Recognizing a strand edge and helix on NADH-quinone oxidoreductase subunit C

An exposed strand offers backbone hydrogen bonds, a helix offers nonpolar side chains, and nearby loops carry charges that are costly to take out of water. The chemical problem at this site on bacterial NADH-quinone oxidoreductase subunit C was to meet all three with one small protein, here a 74-residue minibinder. All structures and binding effects described here came from a predictive model, and none from an experiment.

Target sequence: MRWHRQWGDDTVVLKREATLDVCRFLRHDPDLLYDLFIDLTVVDYLPREPRFEIVVHLYSVAHKHRLRLKVLLEESDLVMDTLTGVWRGSDWFEREAWDMYGVVFRGHPNLKRILLYERFEGHPLRKDYPIDRRQPLIGPKN

Starting binder: MHLELAFELNDDEDEEDQLEFVRFFTDRLVRHLIREHGLENARPRVRYRRGEEDDDDGGRRRRFVVVDIDIDPQ

Predicted starting complex, target first:
């Protein structure tokens, strides 16, 4: 078995329903061991549907290879399971994705805004965020 | 059980190496799914097909290997 081939920048695209089970597999399979969570980001493809793409970068320290994971989400049901149960390092990135794009992570222990103030309306990195909507980026003092 | 996943191909890398990863990953995933869901008597079926998408912004074609996995209890 030529298991020792140098693996490049492979990319796997999943449907939301399979994501958590596959992530557990990625973390724990002895031939994979993607134990290092690099980041989670969101791409807004307006006007395409599915509109949002969740992009996760992982690294296997033992096997020295990277993996890009993509999950496609529809605007009308912008939710997936939290990955914090698989990688604790996903916590802050999931909060950022909620704050900026409105992606809901079911089961996240503290899904609150971290970059914008609590009363901020909307999700400003969405492509259709109104240009003429003037909200302070920094909340009211006191 | 039915699962669909896709592997996005990178034009900058050797395609045969990427296909080797697809086969390796899929084989391990099927074994994992059987074990985790108690489907040891199941008959897995795996189908591969190619897919393509146009990139809206750049005209770059995104190429995929799409994998359909069906694992049915006996």
């Amino acid at each position: 078995m030529r298991w020792h081939r140098q693996w490049g920048d492979d990319t796997v695209v999943l449907k939301r329903e399979a994501t958590l089970d596959v992530c557990r597999f990625l973390r724990h399979d002895p031939d994979l061991l993607y134990d290092l969570f690099i980041d989670l980001t969101v791409v807004d493809y307006l006007p395409r549907e599915p509109r949002f793409e969740i992009v996760v970068h992982l690294y296997s320290v033992a096997h020295k290879h990277r993996l890009r994971l993509k999950v496609l989400l529809e605007e009308s049901d912008l939710v997936m399971d939290t990955l914090t149960g698989v990688w604790r390092g996903s916590d802050w990135f999931e909060r950022e994705a909620w704050d900026m794009y409105g992606v809901v992570f079911r089961g996240h222990p503290n899904l609150k805004r971290i970059l914008l103030y609590e009363r901020f309306e909307g999700h400003p990195l969405r492509k259709d965020y109104p240009i003429d909507r003037r909200q302070p980026l920094i909340g009211p003092k006191n | 059980m039915h699962l669909e996943l896709a592997f996005e191909l990178n034009d900058d890398e050797d395609e045969e190496d990427q296909l080797e990863f697809v086969r390796f990953f899929t084989d391990r995933l099927v074994r994992h799914l059987i074990r985790e869901h108690g489907l040891e008597n199941a008959r897995p079926r795996v189908r591969y097909r190619r897919g393509e998408e146009d990139d809206d912004d750049g005209g770059r074609r995104r190429r995929f290997v799409v994998v359909d996995i069906d694992i049915d209890p006996q």

The binder's first strand paired with the target strand at T11 and V13, while its first helix lay against the target helix and neighboring loops. Each round made a change to the template, meaning the best design so far, and was judged against it.

The first round, F7M, replaced a phenylalanine on the binder's first strand that rested on target V12. The predicted result was a setback. Methionine lay against target D10 and T11 instead, suggesting that the flexible chain had strayed from the nonpolar spot toward more polar neighbors.

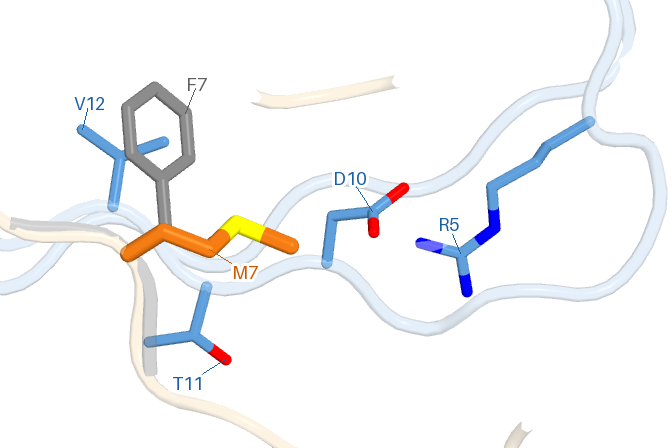
F7M is shown with target D10, T11 and V12, with the old side chain gray, the new one orange and target residues blue. Dashes in these pictures mark polar contacts in a single prediction; the text goes by what most predictions agree on, which may be fewer bonds.

F25Y added a hydroxyl to a ring on the binder helix that nestled among target V12, F25 and L26. The model expected binding to fall sharply. It could no longer place the binder reliably, so any explanation is tentative, but this nonpolar pocket probably lacked room or a partner for the hydroxyl.

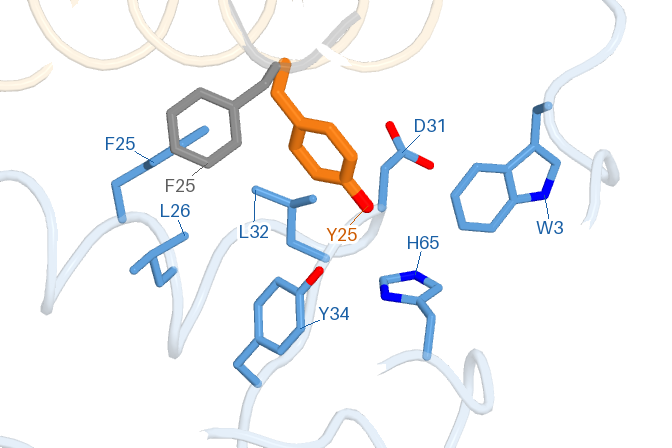
F25Y is laid onto the earlier design's pose, with target F25, L26, L32 and Y34.

F7V put a small branched residue in place of the strand phenylalanine touching target V12. The modeled complex suggested unchanged binding, and the template was kept. Valine only grazed target T11 and V12, but binder F21 now reached V12. The ring thus seemed dispensable, perhaps because its neighbor could compensate, something not seen with methionine.

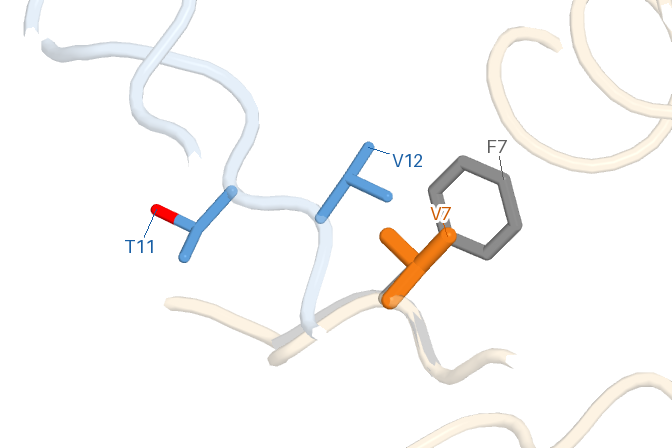
F7V is shown with target T11 and V12.

E8F replaced a binder strand glutamate that lay on target T11, shared a backbone hydrogen bond with it, and formed a salt bridge with target K70. One would have expected this variant to bind more weakly. Phenylalanine kept the backbone bond and covered target T11 and V13, but lost the bridge. Binder E13 and F21 also lost contacts, so the bulky ring may have disturbed the surrounding fit.

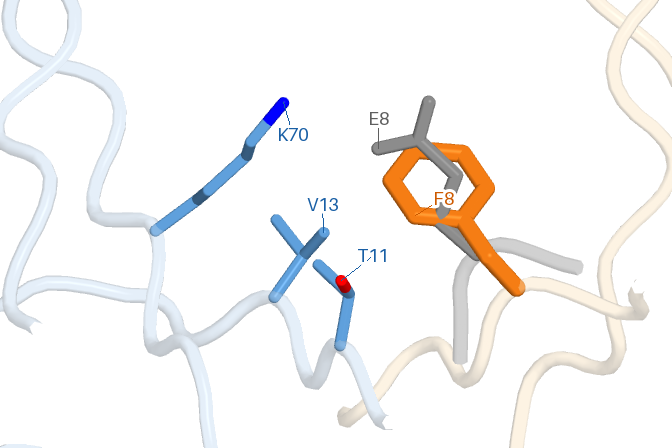
E8F is shown with target T11, V13 and K70.

F25I exchanged the binder ring seated among target V12, F25 and L26 for a branched aliphatic group. In the prediction, this was a setback. Isoleucine touched target F25 and L32 but missed V12 and L26, and binder R28 lost its salt bridge to target D29. Hydrophobicity apparently did not suffice without the ring's shape and reach.

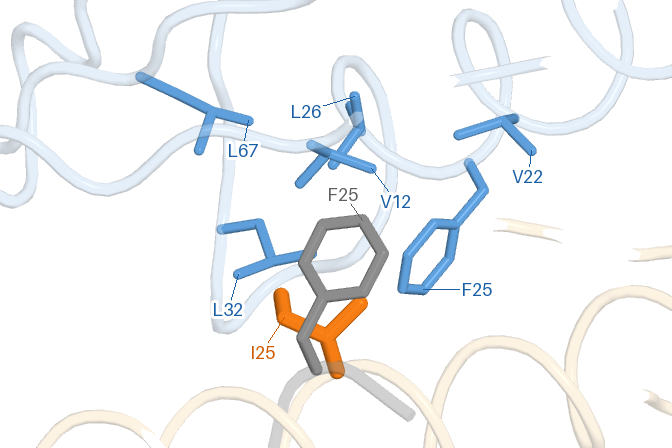
F25I is shown with target V12, F25, L26 and L32.

L3A shortened a leucine near the start of the binder strand that leaned on target A18. The model expected binding to fall. Alanine made no lasting contact, and binder L5, L29 and H37 lost their hold on target L14, V22 and D21, respectively. The leucine may have braced this end of the interface.

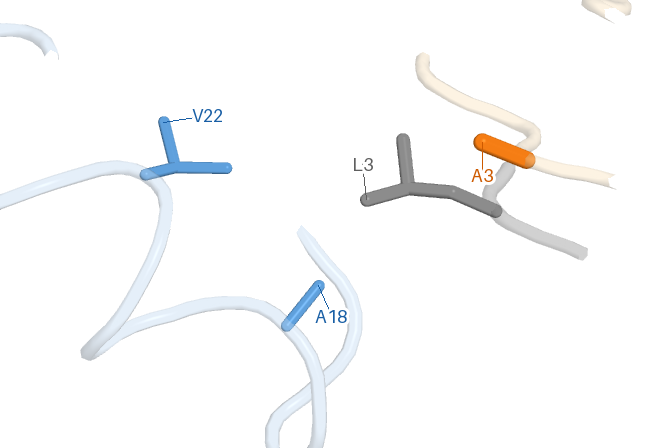
L3A is shown with target A18 and V22.

F21L removed a ring on the binder helix that met target W7, D10 and L67. The modeled complex suggested looser binding. Leucine lay against target W3, Q6 and W7 without reaching L67, and the bridge from binder E8 to target K70 disappeared. The larger, flatter ring probably spanned this recess better.

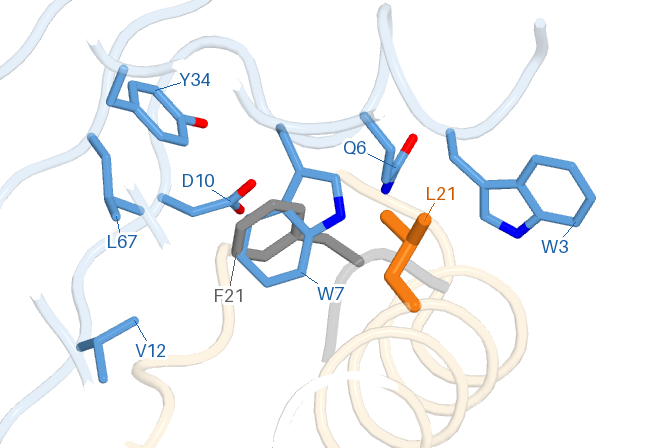
F21L is shown with target W3, Q6, W7, D10 and L67.

D56A removed the charge from a binder loop aspartate that touched target R48 and formed a salt bridge with it. One would have expected about equally tight binding, and the template stayed. Alanine had no stable contact with the target. Exposed ion pairs often gain little over hydration, and binder E53 still paired with target R48.

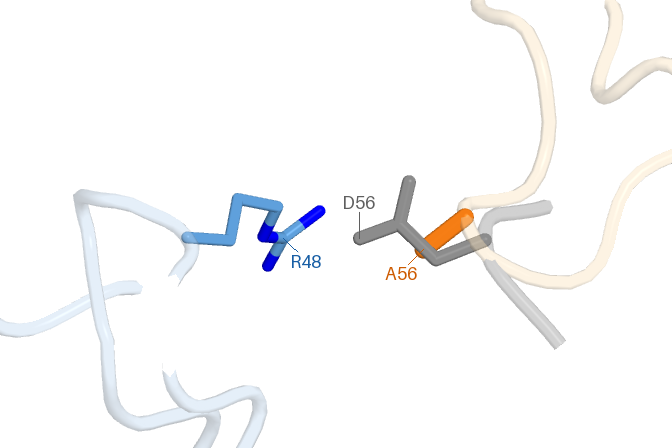
D56A is shown with target R48.

E8I substituted isoleucine for the binder glutamate that engaged target T11 and K70. The prediction amounted to a neutral change, which was not adopted. Like phenylalanine, isoleucine kept the backbone bond and lay on target T11 and V13, so the K70 bridge appeared inessential. Its compact, strand-favoring shape may have offset the loss where the ring could not.

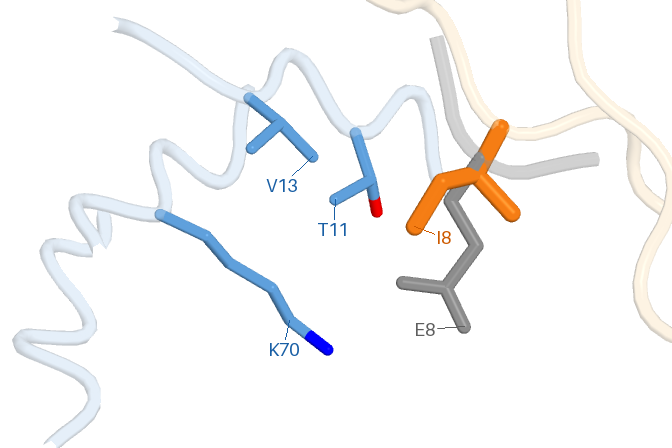
E8I is shown with target T11, V13 and K70.

L29I moved the branch point of a leucine on the binder helix that pressed against target V22 and F25. The model expected binding to fall. Isoleucine kept the same partners, so its own contacts did not explain the result. Branching next to the backbone suits helices less well, which might account for contacts lost elsewhere, including binder F24 with target W3.

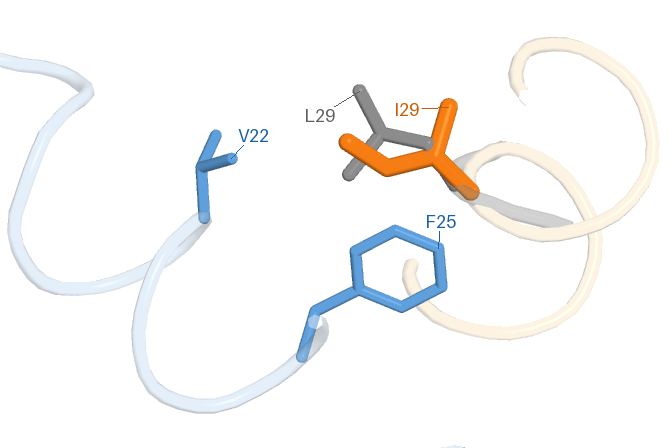
L29I is shown with target V22 and F25.

E8D shortened the binder glutamate beside target T11 and K70 while preserving its charge. The modeled complex suggested weaker binding. Aspartate retained the backbone bond, the T11 contact and the salt bridge, leaving no obvious local cause. Aspartate is a poor strand former, however, and alongside the isoleucine result this suggested that fit to the strand mattered more than charge.

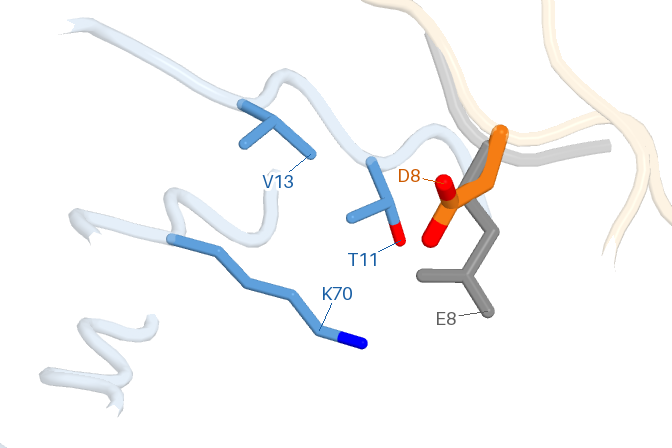
E8D is shown with target T11, V13 and K70.

F25R put a positive charge where the binder ring sat among target V12, F25 and L26. One would have expected far weaker binding. As with tyrosine, no trustworthy bound arrangement emerged. Target D29 and D31 were nearby, but burying a charge in the nonpolar pocket presumably cost more than they could repay.

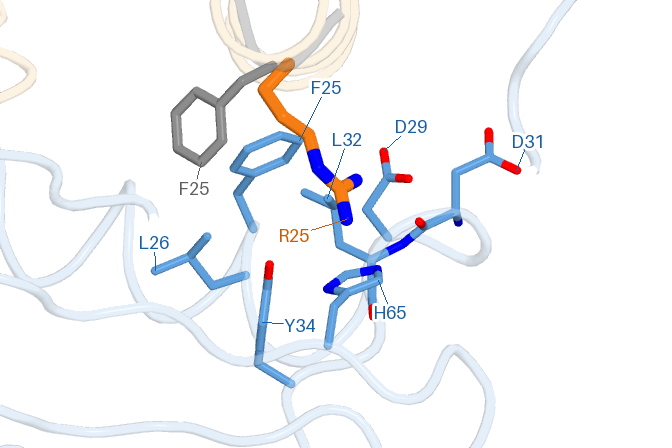
F25R is laid onto the earlier design's pose, with target F25, L26, D29, D31 and L32.

F21E placed an acid where the binder ring contacted target W7, D10 and L67. The predicted result was a severe setback. Glutamate lay against target R2, W3 and Q6, having left all the ring's partners. Leucine had at least stayed on W7; the acid probably suffered both from lost nonpolar contact and from repulsion by target D10.

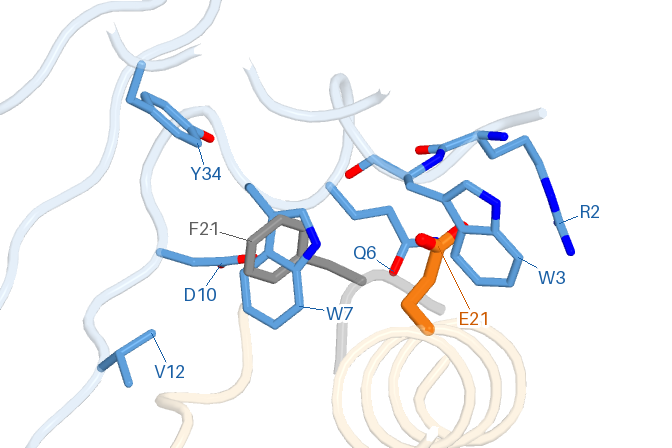
F21E is shown with target R2, W3, Q6, W7 and D10.

L29W enlarged the binder helix leucine resting on target V22 and F25. The model expected binding to hold, and the template remained. Tryptophan kept those partners and added target D21, while binder F25 lost touch with target V12. There seemed to be room for bulk, with gains and losses roughly canceling.

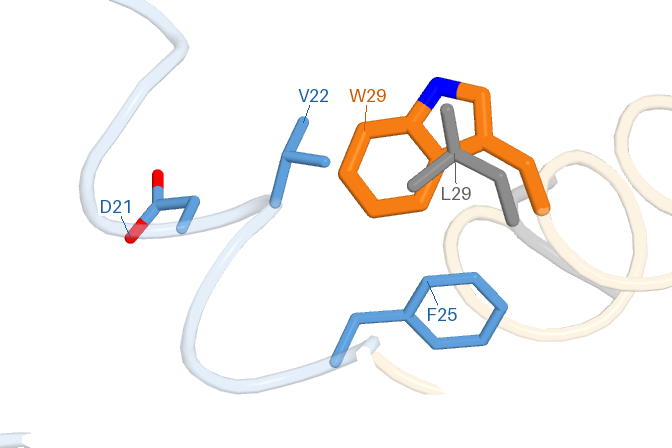
L29W is shown with target D21, V22 and F25.

H37P replaced a histidine late in the binder helix that hydrogen-bonded to target D21. The modeled complex suggested looser binding. Proline made no persistent contact, and binder L29 slipped off target V22. Proline also disrupts helical backbone bonding, so the cost could not be assigned to the missing D21 bond alone.

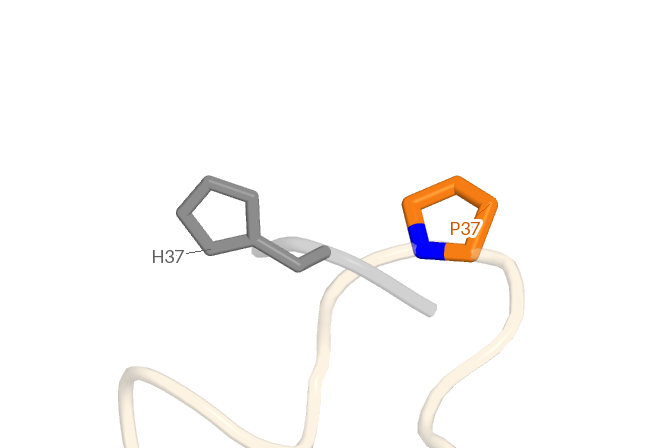
H37P is shown with the old binder laid onto the new pose, with no target residue near enough to be drawn.

H32F replaced a histidine on the binder helix that hydrogen-bonded to target D21 and touched target F25. One would have expected this variant to bind more tightly, and it became the template. Phenylalanine gave up the hydrogen bond and lay against target R24 and F25. A nonpolar ring is cheaper to remove from water, and it probably suited the aromatic neighbor and the arginine's long side chain better.

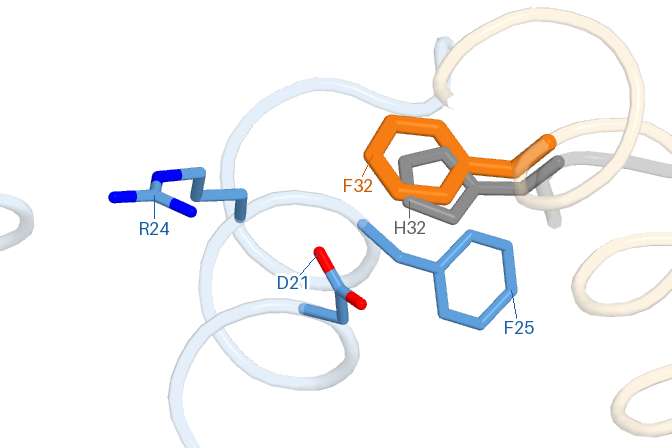
H32F is shown with target D21, R24 and F25.

E13R, made on the template carrying F32, reversed the charge of a binder loop glutamate that hydrogen-bonded to the backbone of target D9 but sat close to the acidic side chains of target D9 and D10. The predicted result was an improvement, and the change was kept. Arginine formed a salt bridge with target D10 and a hydrogen bond to the backbone of target Q6, while binder L5 regained target L14. Turning repulsion into attraction was the likely benefit.

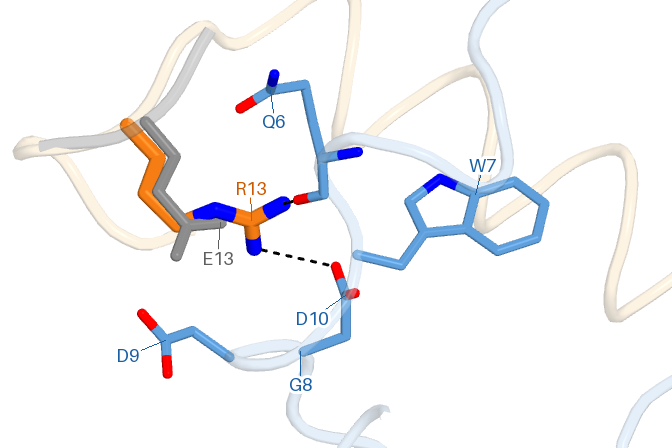
E13R is shown with target Q6, D9 and D10.

The best design overall carried H32F and E13R. It was predicted to bind far better than the starting binder, with a confidently modeled interface.

Final binder: MHLELAFELNDDRDEEDQLEFVRFFTDRLVRFLIREHGLENARPRVRYRRGEEDDDDGGRRRRFVVVDIDIDPQ

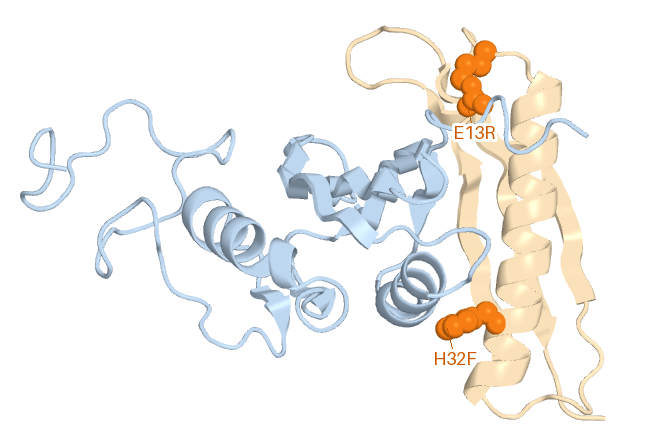
The final complex is shown with the target pale blue, the binder pale orange and the side chains that differ from the start as orange spheres.

For this target, the predictions favored a row of nonpolar side chains on the binder helix. Phenylalanine was preferred at position 25, against target V12, F25 and L26, and at position 21, against target W7 and L67. Aliphatic substitutes were costly at both, and polar or charged ones much more so. A further phenylalanine at 32 suited target R24 and F25, while position 29 accepted leucine or tryptophan over target V22, but not isoleucine. At 37, histidine facing target D21 was preferred to proline.

The binder strand kept its backbone pairing with target T11 and V13, and the predictions favored leucine over alanine at position 3. They allowed phenylalanine or valine at 7 and glutamate or isoleucine at 8, while disfavoring methionine at the former and aspartate or phenylalanine at the latter. The salt bridges from binder E8 and D56 each appeared expendable. Charge seemed to matter more beside target D9 and D10, where the predictions favored arginine at binder position 13 and argued against placing an acid.